Q: A cysteine sits in a loop beside a mostly helical site, rich in isoleucines and charged residues, on region 4 of Sigma-70 from [Eubacterium] siraeum. This target's sequence is: MTAKEYLSRYHLINIRINQKIDQQRQLRELATNISPSSGGGHSSGVSDKVGTAVAKIATLEQEINAEIDELIRVKAEIERTVSAVSDERLRLILIARYINCKTFEYIACEMHYSYKQICRLHGKALLRMQDVLECPIASVI

The starting design, an 83-residue minibinder, is: SREEVIREAERLIRAVKRFIEEHKEDTEEMRLARSFYEKLVKALERVRRGGGVSELEKVIATVNVRANARVSGRLGKFIKAAQ

Co-folded model of the target and the binder:
């Protein structure tokens, strides 16, 4: 696993959760909009579709809750691994980029570096992270 | 840290409270905001009484994720603007 793939896991979990929340919203709209508004008669077909949507909404709620638990765990794991990088500048860049999802332009402004300097330091930060991931004891030297 | 979690909860509570005070309509977003407020206040209170922070961390994560979802766009924008 590359350092960038490792660090990107937090953002990917966020994307996955947002997709499930959006799917859940769409199902709630379906259940509300197909509520029996037609007059007359009992309609088992409409009732089955509403019941199916409600069941899927409940399943998605359980999945979203589990993914939020994973989000919290992965954030803490990444922060702990990043703390093993000795250079404070590199740690700040990694947290700003991969946990706080800031652009390089924003990070450059915040840290008073040029964009090109931030890109260079970010490359160095990924190399240090790769070392930490492959040989954690060596990172303390 | 415990202090960082408390500070984040306080920021979220202030933002959500302001959203609730500035909006009059009984919308889905308003009901969501009130639910978030209640959960945040209760979880923060338990931490202040000496409880662990894990429940509060989960409430914070849930609020941030759900407020930034497309269905809660106004609330999410309001929370971001307050930070």
């Amino acid at each position: 696993m590359t350092a960038k793939e490792y660090l990107s896991r937090y953002h990917l979990i966020n994307i996955r959760i947002n997709q499930k929340i959006d799917q859940q919203r769409q199902l709630r709209e379906l259940a509300t909009n197909i509520s029996p508004s037609s007059g007359g008669g009992h309609s088992s077909g409409v009732s089955d579709k509403v019941g199916t949507a409600v069941a899927k909404i409940a399943t998605l709620e359980q999945e979203i809750n589990a993914e939020i638990d994973e989000l919290i765990r992965v954030k803490a794991e990444i922060e702990r691994t990043v703390s093993a990088v000795s250079d404070e500048r590199l740690r700040l860049i990694l947290i700003a980029r991969y946990i706080n999802c800031k652009t390089f332009e924003y990070i450059a402004c915040e840290m008073h570096y040029s964009y090109k300097q931030i890109c260079r330091l970010h490359g160095k930060a990924l190399l240090r992270m790769q070392d930490v991931l492959e040989c954690p004891i060596a990172s303390v030297i | 840290s415990r202090e960082e979690v408390i500070r984040e909860a306080e920021r979220l509570i202030r933002a959500v409270k302001r959203f609730i005070e500035e909006h009059k309509e009984d919308t889905e977003e308003m009901r969501l905001a009130r639910s978030f407020y209640e959960k945040l206040v209760k979880a923060l209170e338990r931490v202040r009484r000496g409880g662990g922070v894990s429940e509060l961390e989960k409430v914070i994560a849930t609020v941030n994720v759900r407020a930034n979802a497309r269905v809660s766009g106004r609330l999410g924008k309001f929370i971001k603007a307050a930070q």

How do they meet?

A: Mainly through the binder's third helix and the loop after it. Every structure and outcome here is computed, and nothing is measured in an assay. Each variant carries mutations in the binder and is compared with the template, the best design so far.

Q: What comes of alanine 61 to leucine with valine 65 to leucine? The old residues rest on target Ile72 and Ile17, respectively.

A: The pair is expected to reduce affinity sharply. Leu65 still meets target Ile17, but Leu61 only grazes target Tyr10 and Ile72. Longer side chains may hold the helix off the surface.

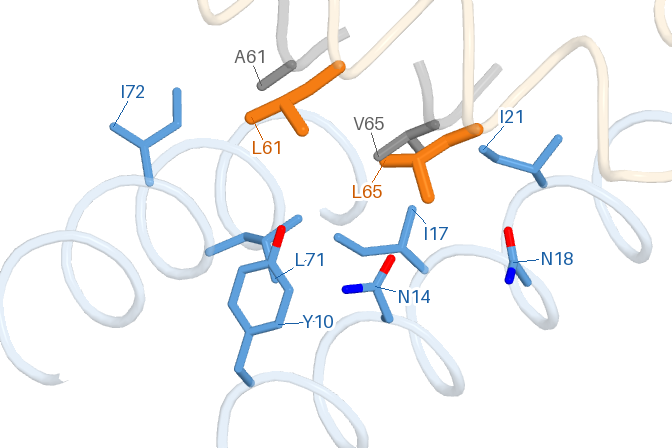
Valine 65 to leucine and alanine 61 to leucine near target Tyr10, Ile17 and Ile72, with old side chains gray, new ones orange and target residues blue. The close-ups each come from a single predicted structure, whose polar contacts are dashed; a bond that most other predictions lack is treated as absent in the text.

Q: Suppose alanine 61 to leucine comes with arginine 66 to asparagine, replacing a salt bridge to target Glu61?

A: This is predicted to destabilize the complex greatly. No reliable binding arrangement emerges, so neither mutation can be singled out.

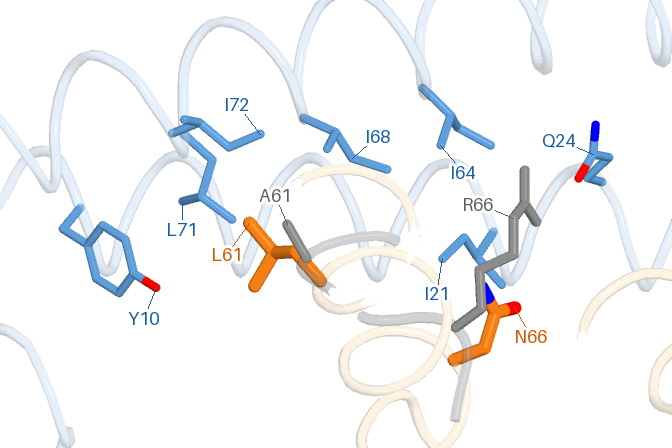
Alanine 61 to leucine and arginine 66 to asparagine, with target Ile21, Ile68 and Ile72.

Q: What about glutamate 57 to glutamine, lysine 58 to arginine and alanine 69 to phenylalanine? Glu57 brushes target Ile72, Lys58 lies against it and pairs with target Asp69, and Ala69 touches target Ile21.

A: Predicted affinity is essentially unchanged, and the template stays. The binder shifts: Gln57 settles on target Ile72, Arg58 keeps the salt bridge, and Phe69 lies across target His11, Asn14, Ile15 and Asn18. Binder Glu8 gains target Lys75 as a partner while binder Arg66 loses its salt bridge, so gains and losses may cancel.

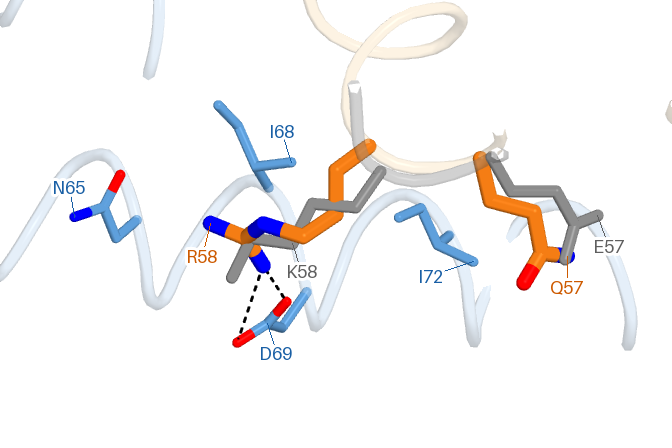
Lysine 58 to arginine and glutamate 57 to glutamine, with target Asp69 and Ile72.

Q: And glutamate 8 to alanine, alanine 61 to leucine and asparagine 68 to serine? Of these, only Ala61 has a steady partner, target Ile72.

A: Together they are expected to reduce affinity. Leu61 now nestles against target Leu71 and Ile72, Ser68 skims target Asn18, and Ala8 makes no lasting contact. The contacts do not explain the decline.

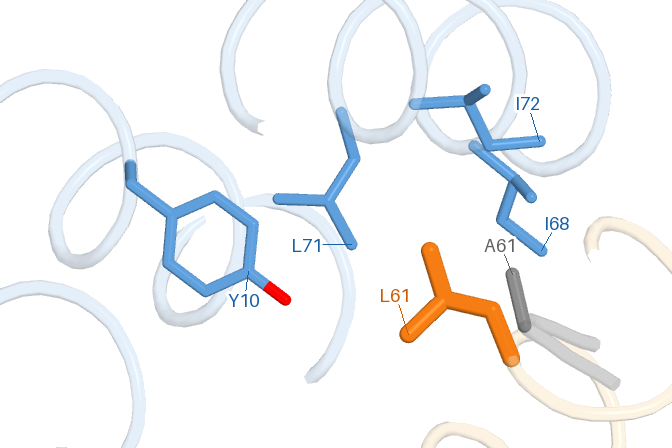
Alanine 61 to leucine, with target Leu71 and Ile72.

Q: How do arginine 11 to glutamate, valine 65 to phenylalanine and glycine 76 to valine fare? Val65 sits on target Ile17; the others have no regular partner.

A: They are predicted to destabilize the complex. Phe65 spreads over target Ile17, Asn18, Ile21, Ile68 and Leu71, but the binder moves, and its Ala61 and Thr62 lose their packing. The ring may win its contacts by displacing its neighbors.

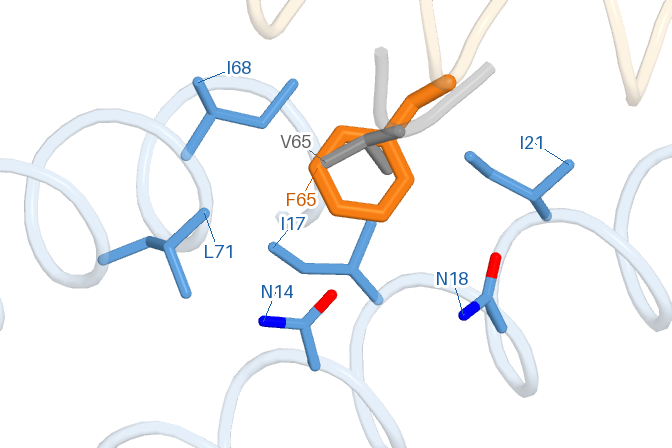
Valine 65 to phenylalanine, with target Ile17, Ile21, Ile68 and Leu71.

Q: Take lysine 58 to glutamine with arginine 70 to tyrosine. Lys58 pairs with target Asp69, while Arg70 pairs with target Asp22 near the like charge of target Arg25.

A: Expected affinity is reduced. Gln58 only brushes target Asp69 and its surroundings, and Tyr70 hardly reaches target Arg25. Neutral side chains cannot form the salt bridges, which probably outweighs any relief from repulsion.

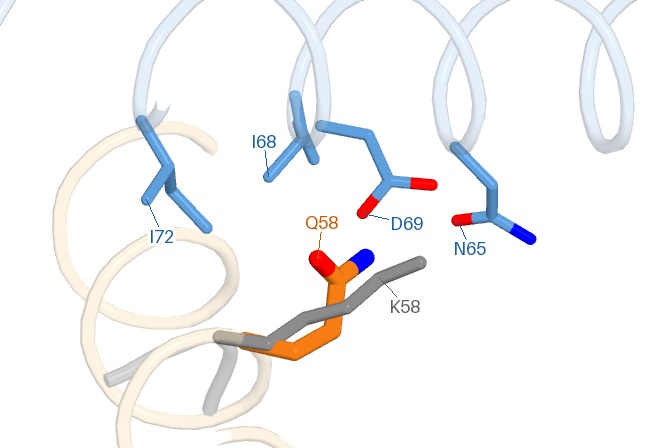
Lysine 58 to glutamine, with target Asn65, Ile68, Asp69 and Ile72.

Q: What of valine 65 to alanine, arginine 66 to isoleucine and arginine 70 to glutamine? The originals engage target Ile17, Glu61 and Asp22, respectively.

A: A large reduction in affinity is expected. In a shifted pose, Ala65 touches target Asn14 and Ile17, Ile66 meets target Ile21, and Gln70 has no steady partner. The new packing seems a poor trade for the charge pairing, especially with target Asp22.

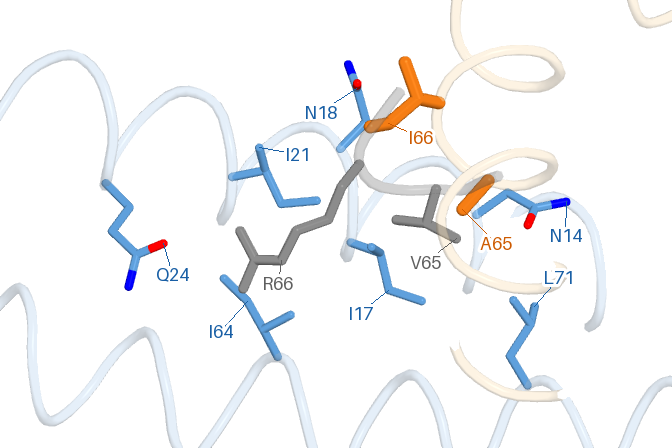
Valine 65 to alanine and arginine 66 to isoleucine, with target Asn14, Ile17 and Ile21.

Q: Consider alanine 61 to glutamate, at the contact with target Ile72, plus arginine 70 to lysine, at the salt bridge to target Asp22.

A: The variant is predicted to destabilize the complex. Glu61 keeps its packing and pairs with target Lys75, but Lys70 leaves target Asp22 and makes a backbone hydrogen bond with target Asn18. Charge alone may not replace arginine's reach and forked tip, or glutamate may sit poorly beside isoleucine.

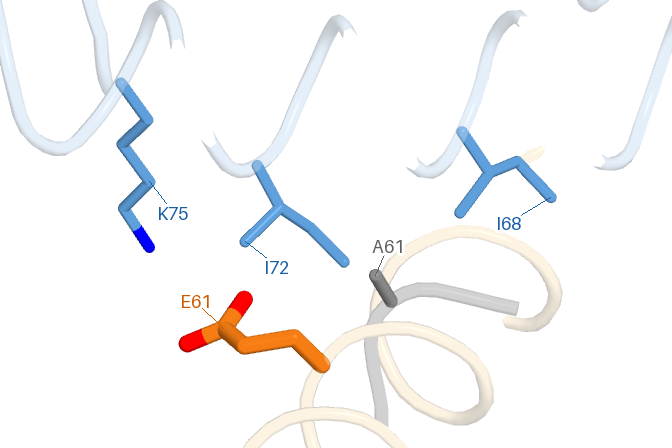
Alanine 61 to glutamate, with target Ile68, Ile72 and Lys75.

Q: What happens with alanine 61 to lysine, arginine 66 to glutamine and alanine 69 to proline? Those positions contact target Ile72, Glu61 and Ile21, respectively.

A: Expected affinity is severely reduced, and the binder finds no dependable pose. Proline can disrupt a helix and lysine brings charge to a hydrophobic contact, so either could contribute.

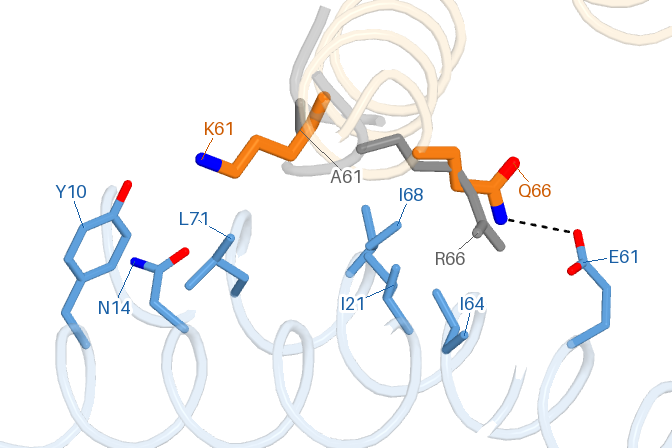
Alanine 61 to lysine and arginine 66 to glutamine, with target Ile21, Glu61 and Ile68.

Q: How about glutamate 57 to tryptophan and threonine 62 to tyrosine? Glu57 grazes target Ile72, and Thr62 leans on target Ile68.

A: These are predicted to destabilize the complex markedly. The binder's placement becomes uncertain, perhaps because this face of the helix has too little room for the rings.

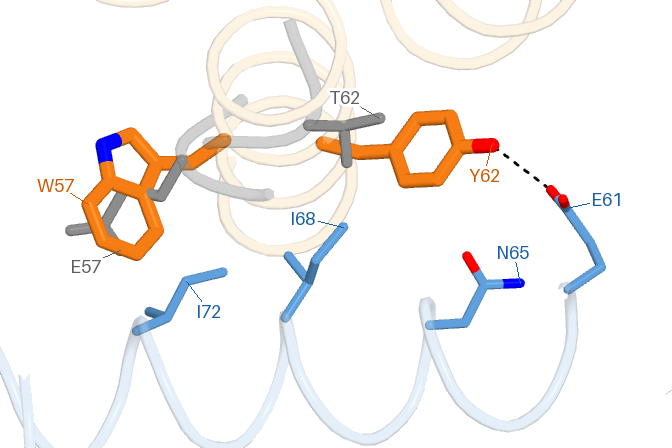
Threonine 62 to tyrosine and glutamate 57 to tryptophan, with target Ile68 and Ile72.

Q: And lysine 58 to leucine with arginine 66 to aspartate, where the old residues pair with target Asp69 and Glu61?

A: They are expected to reduce affinity steeply, with no trustworthy pose. Leucine cannot pair with target Asp69, and the new aspartate may repel target Glu61.

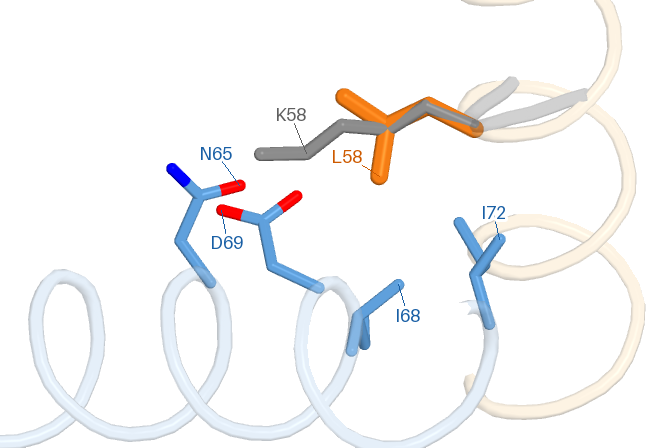
Lysine 58 to leucine beside target Asp69 and Ile72, with the variant laid onto the earlier design's pose.

Q: What if lysine 58 to leucine, at target Asp69, accompanies valine 65 to isoleucine, at target Ile17?

A: Strong destabilization of the complex is predicted, again without a settled arrangement. Isoleucine adds just one carbon, so suspicion falls on the lost charge, though neither mutation appears alone.

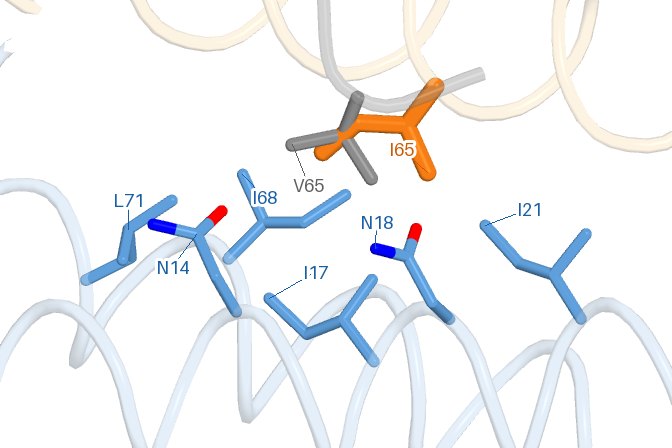
Valine 65 to isoleucine, with target Ile17, Asn18 and Ile21.

Q: What follows from isoleucine 60 to valine and arginine 66 to phenylalanine? Ile60 has no steady target contact, and Arg66 pairs with target Glu61.

A: This variant is expected to enhance affinity and becomes the template. Val60 has no partner either, and Phe66 only skims target Asn18, but the binder resettles. Its Glu8 pairs with target Lys75, its Glu57 rests on target Ile72, and its Val65 makes a backbone hydrogen bond with target Asn18. Binder Thr62 and Ala69 leave target Ile68 and Ile21. The benefit probably lies in the new seating, and the salt bridge to target Glu61 appears dispensable.

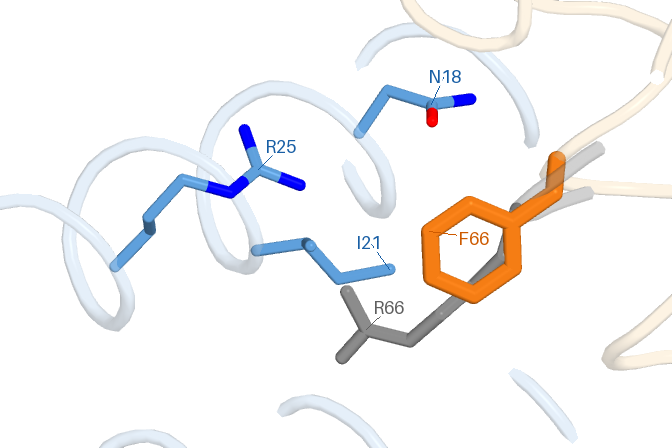
Arginine 66 to phenylalanine near target Asn18, Ile21 and Arg25, with the old binder laid onto the new pose.

Q: On that template, what do lysine 39 to glutamine, valine 71 to proline and phenylalanine 78 to glutamate do? Only Val71 reaches the target, lightly, at Asn18.

A: They are predicted to stabilize the complex, and all are carried into the new template. None of the new residues steadily touches the target, so contacts offer no explanation. Proline might stiffen the loop beside binder Arg70, but that is conjecture.

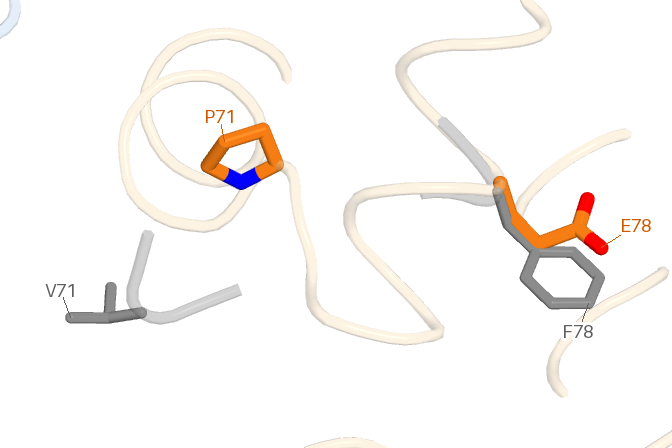
Valine 71 to proline and phenylalanine 78 to glutamate, with the old binder laid onto the new pose and no target residue close enough to draw.

Q: What about arginine 70 to glutamine with glycine 73 to aspartate? Arg70 still pairs with target Asp22 near Arg25, and Gly73 has no regular partner.

A: Affinity is expected to be reduced. Gln70 lies against target Arg25, and Asp73 finds no partner. The binder slides, regaining packing on target Ile21 but losing the salt bridge to target Lys75 and the hydrogen bond to target Asn18. Arg70 may help hold the pose, though the loop could also miss its flexible glycine.

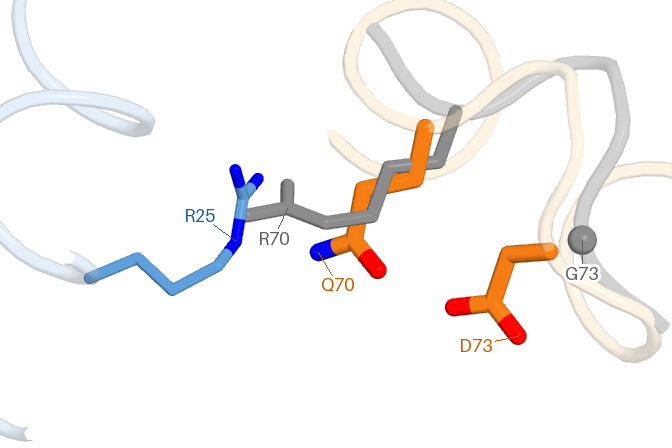
Arginine 70 to glutamine and glycine 73 to aspartate near target Arg25, with the old binder laid onto the new pose.

Q: And isoleucine 20 to methionine, arginine 70 to glutamine and lysine 77 to arginine? Among these, only Arg70 holds the target, through Asp22.

A: The combination is predicted to destabilize the complex substantially. Gln70 scarcely meets target Arg25, and the others make no steady contact. The binder slides similarly, also losing the hydrogen bond from its Asn68 to target Asn14. Losing Arg70 is the likely common cause, though the contacts do not clearly explain the larger drop.

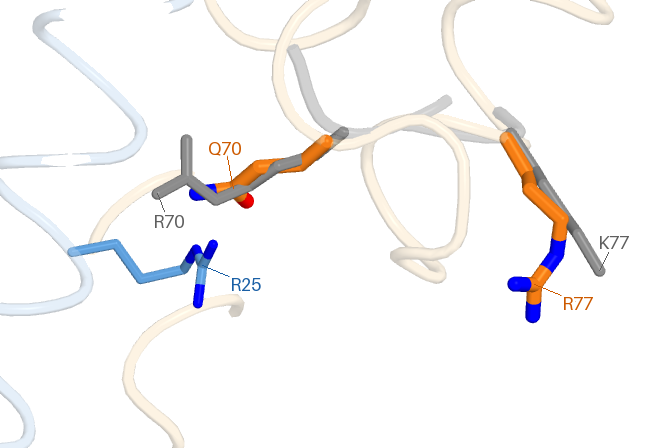
Arginine 70 to glutamine and lysine 77 to arginine near target Arg25, with the old binder laid onto the new pose.

Q: Which design is best overall?

A: The one combining lysine 39 to glutamine, isoleucine 60 to valine, arginine 66 to phenylalanine, valine 71 to proline and phenylalanine 78 to glutamate. It has a confidently modelled interface and is expected to enhance affinity greatly over the start. Its sequence is: SREEVIREAERLIRAVKRFIEEHKEDTEEMRLARSFYEQLVKALERVRRGGGVSELEKVVATVNVFANARPSGRLGKEIKAAQ

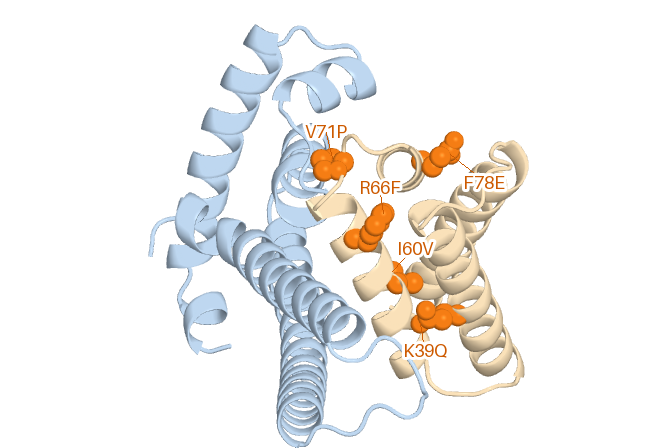
The whole final complex, with the target pale blue, the binder pale orange and side chains that differ from the start as orange spheres.

Q: What does this target want from a binder?

A: The predictions favor compact hydrophobic side chains between positive charges. Binder Ala61 and Val65 fit against target Ile72 and Ile17, flanked by a positive residue at 58 for target Asp69 and arginine at 70 for target Asp22. Binder Asn68 hydrogen-bonds to target Asn14 and touches the loop cysteine, Cys101, while binder Ala69 rests on target Asn18. Around this core, binder Glu8 pairs with target Lys75, binder Glu57 covers target Ile72, and binder Lys80 and Gln83 meet target Asn100. Position 66 accepts phenylalanine and needs no charge.

Since mutations always come in groups, the cautions are inferences. The predictions disfavor enlarging binder position 61, replacing Val65 or Arg70, neutralizing position 58, placing large rings at 57 and 62 together, and putting proline in the contact helix.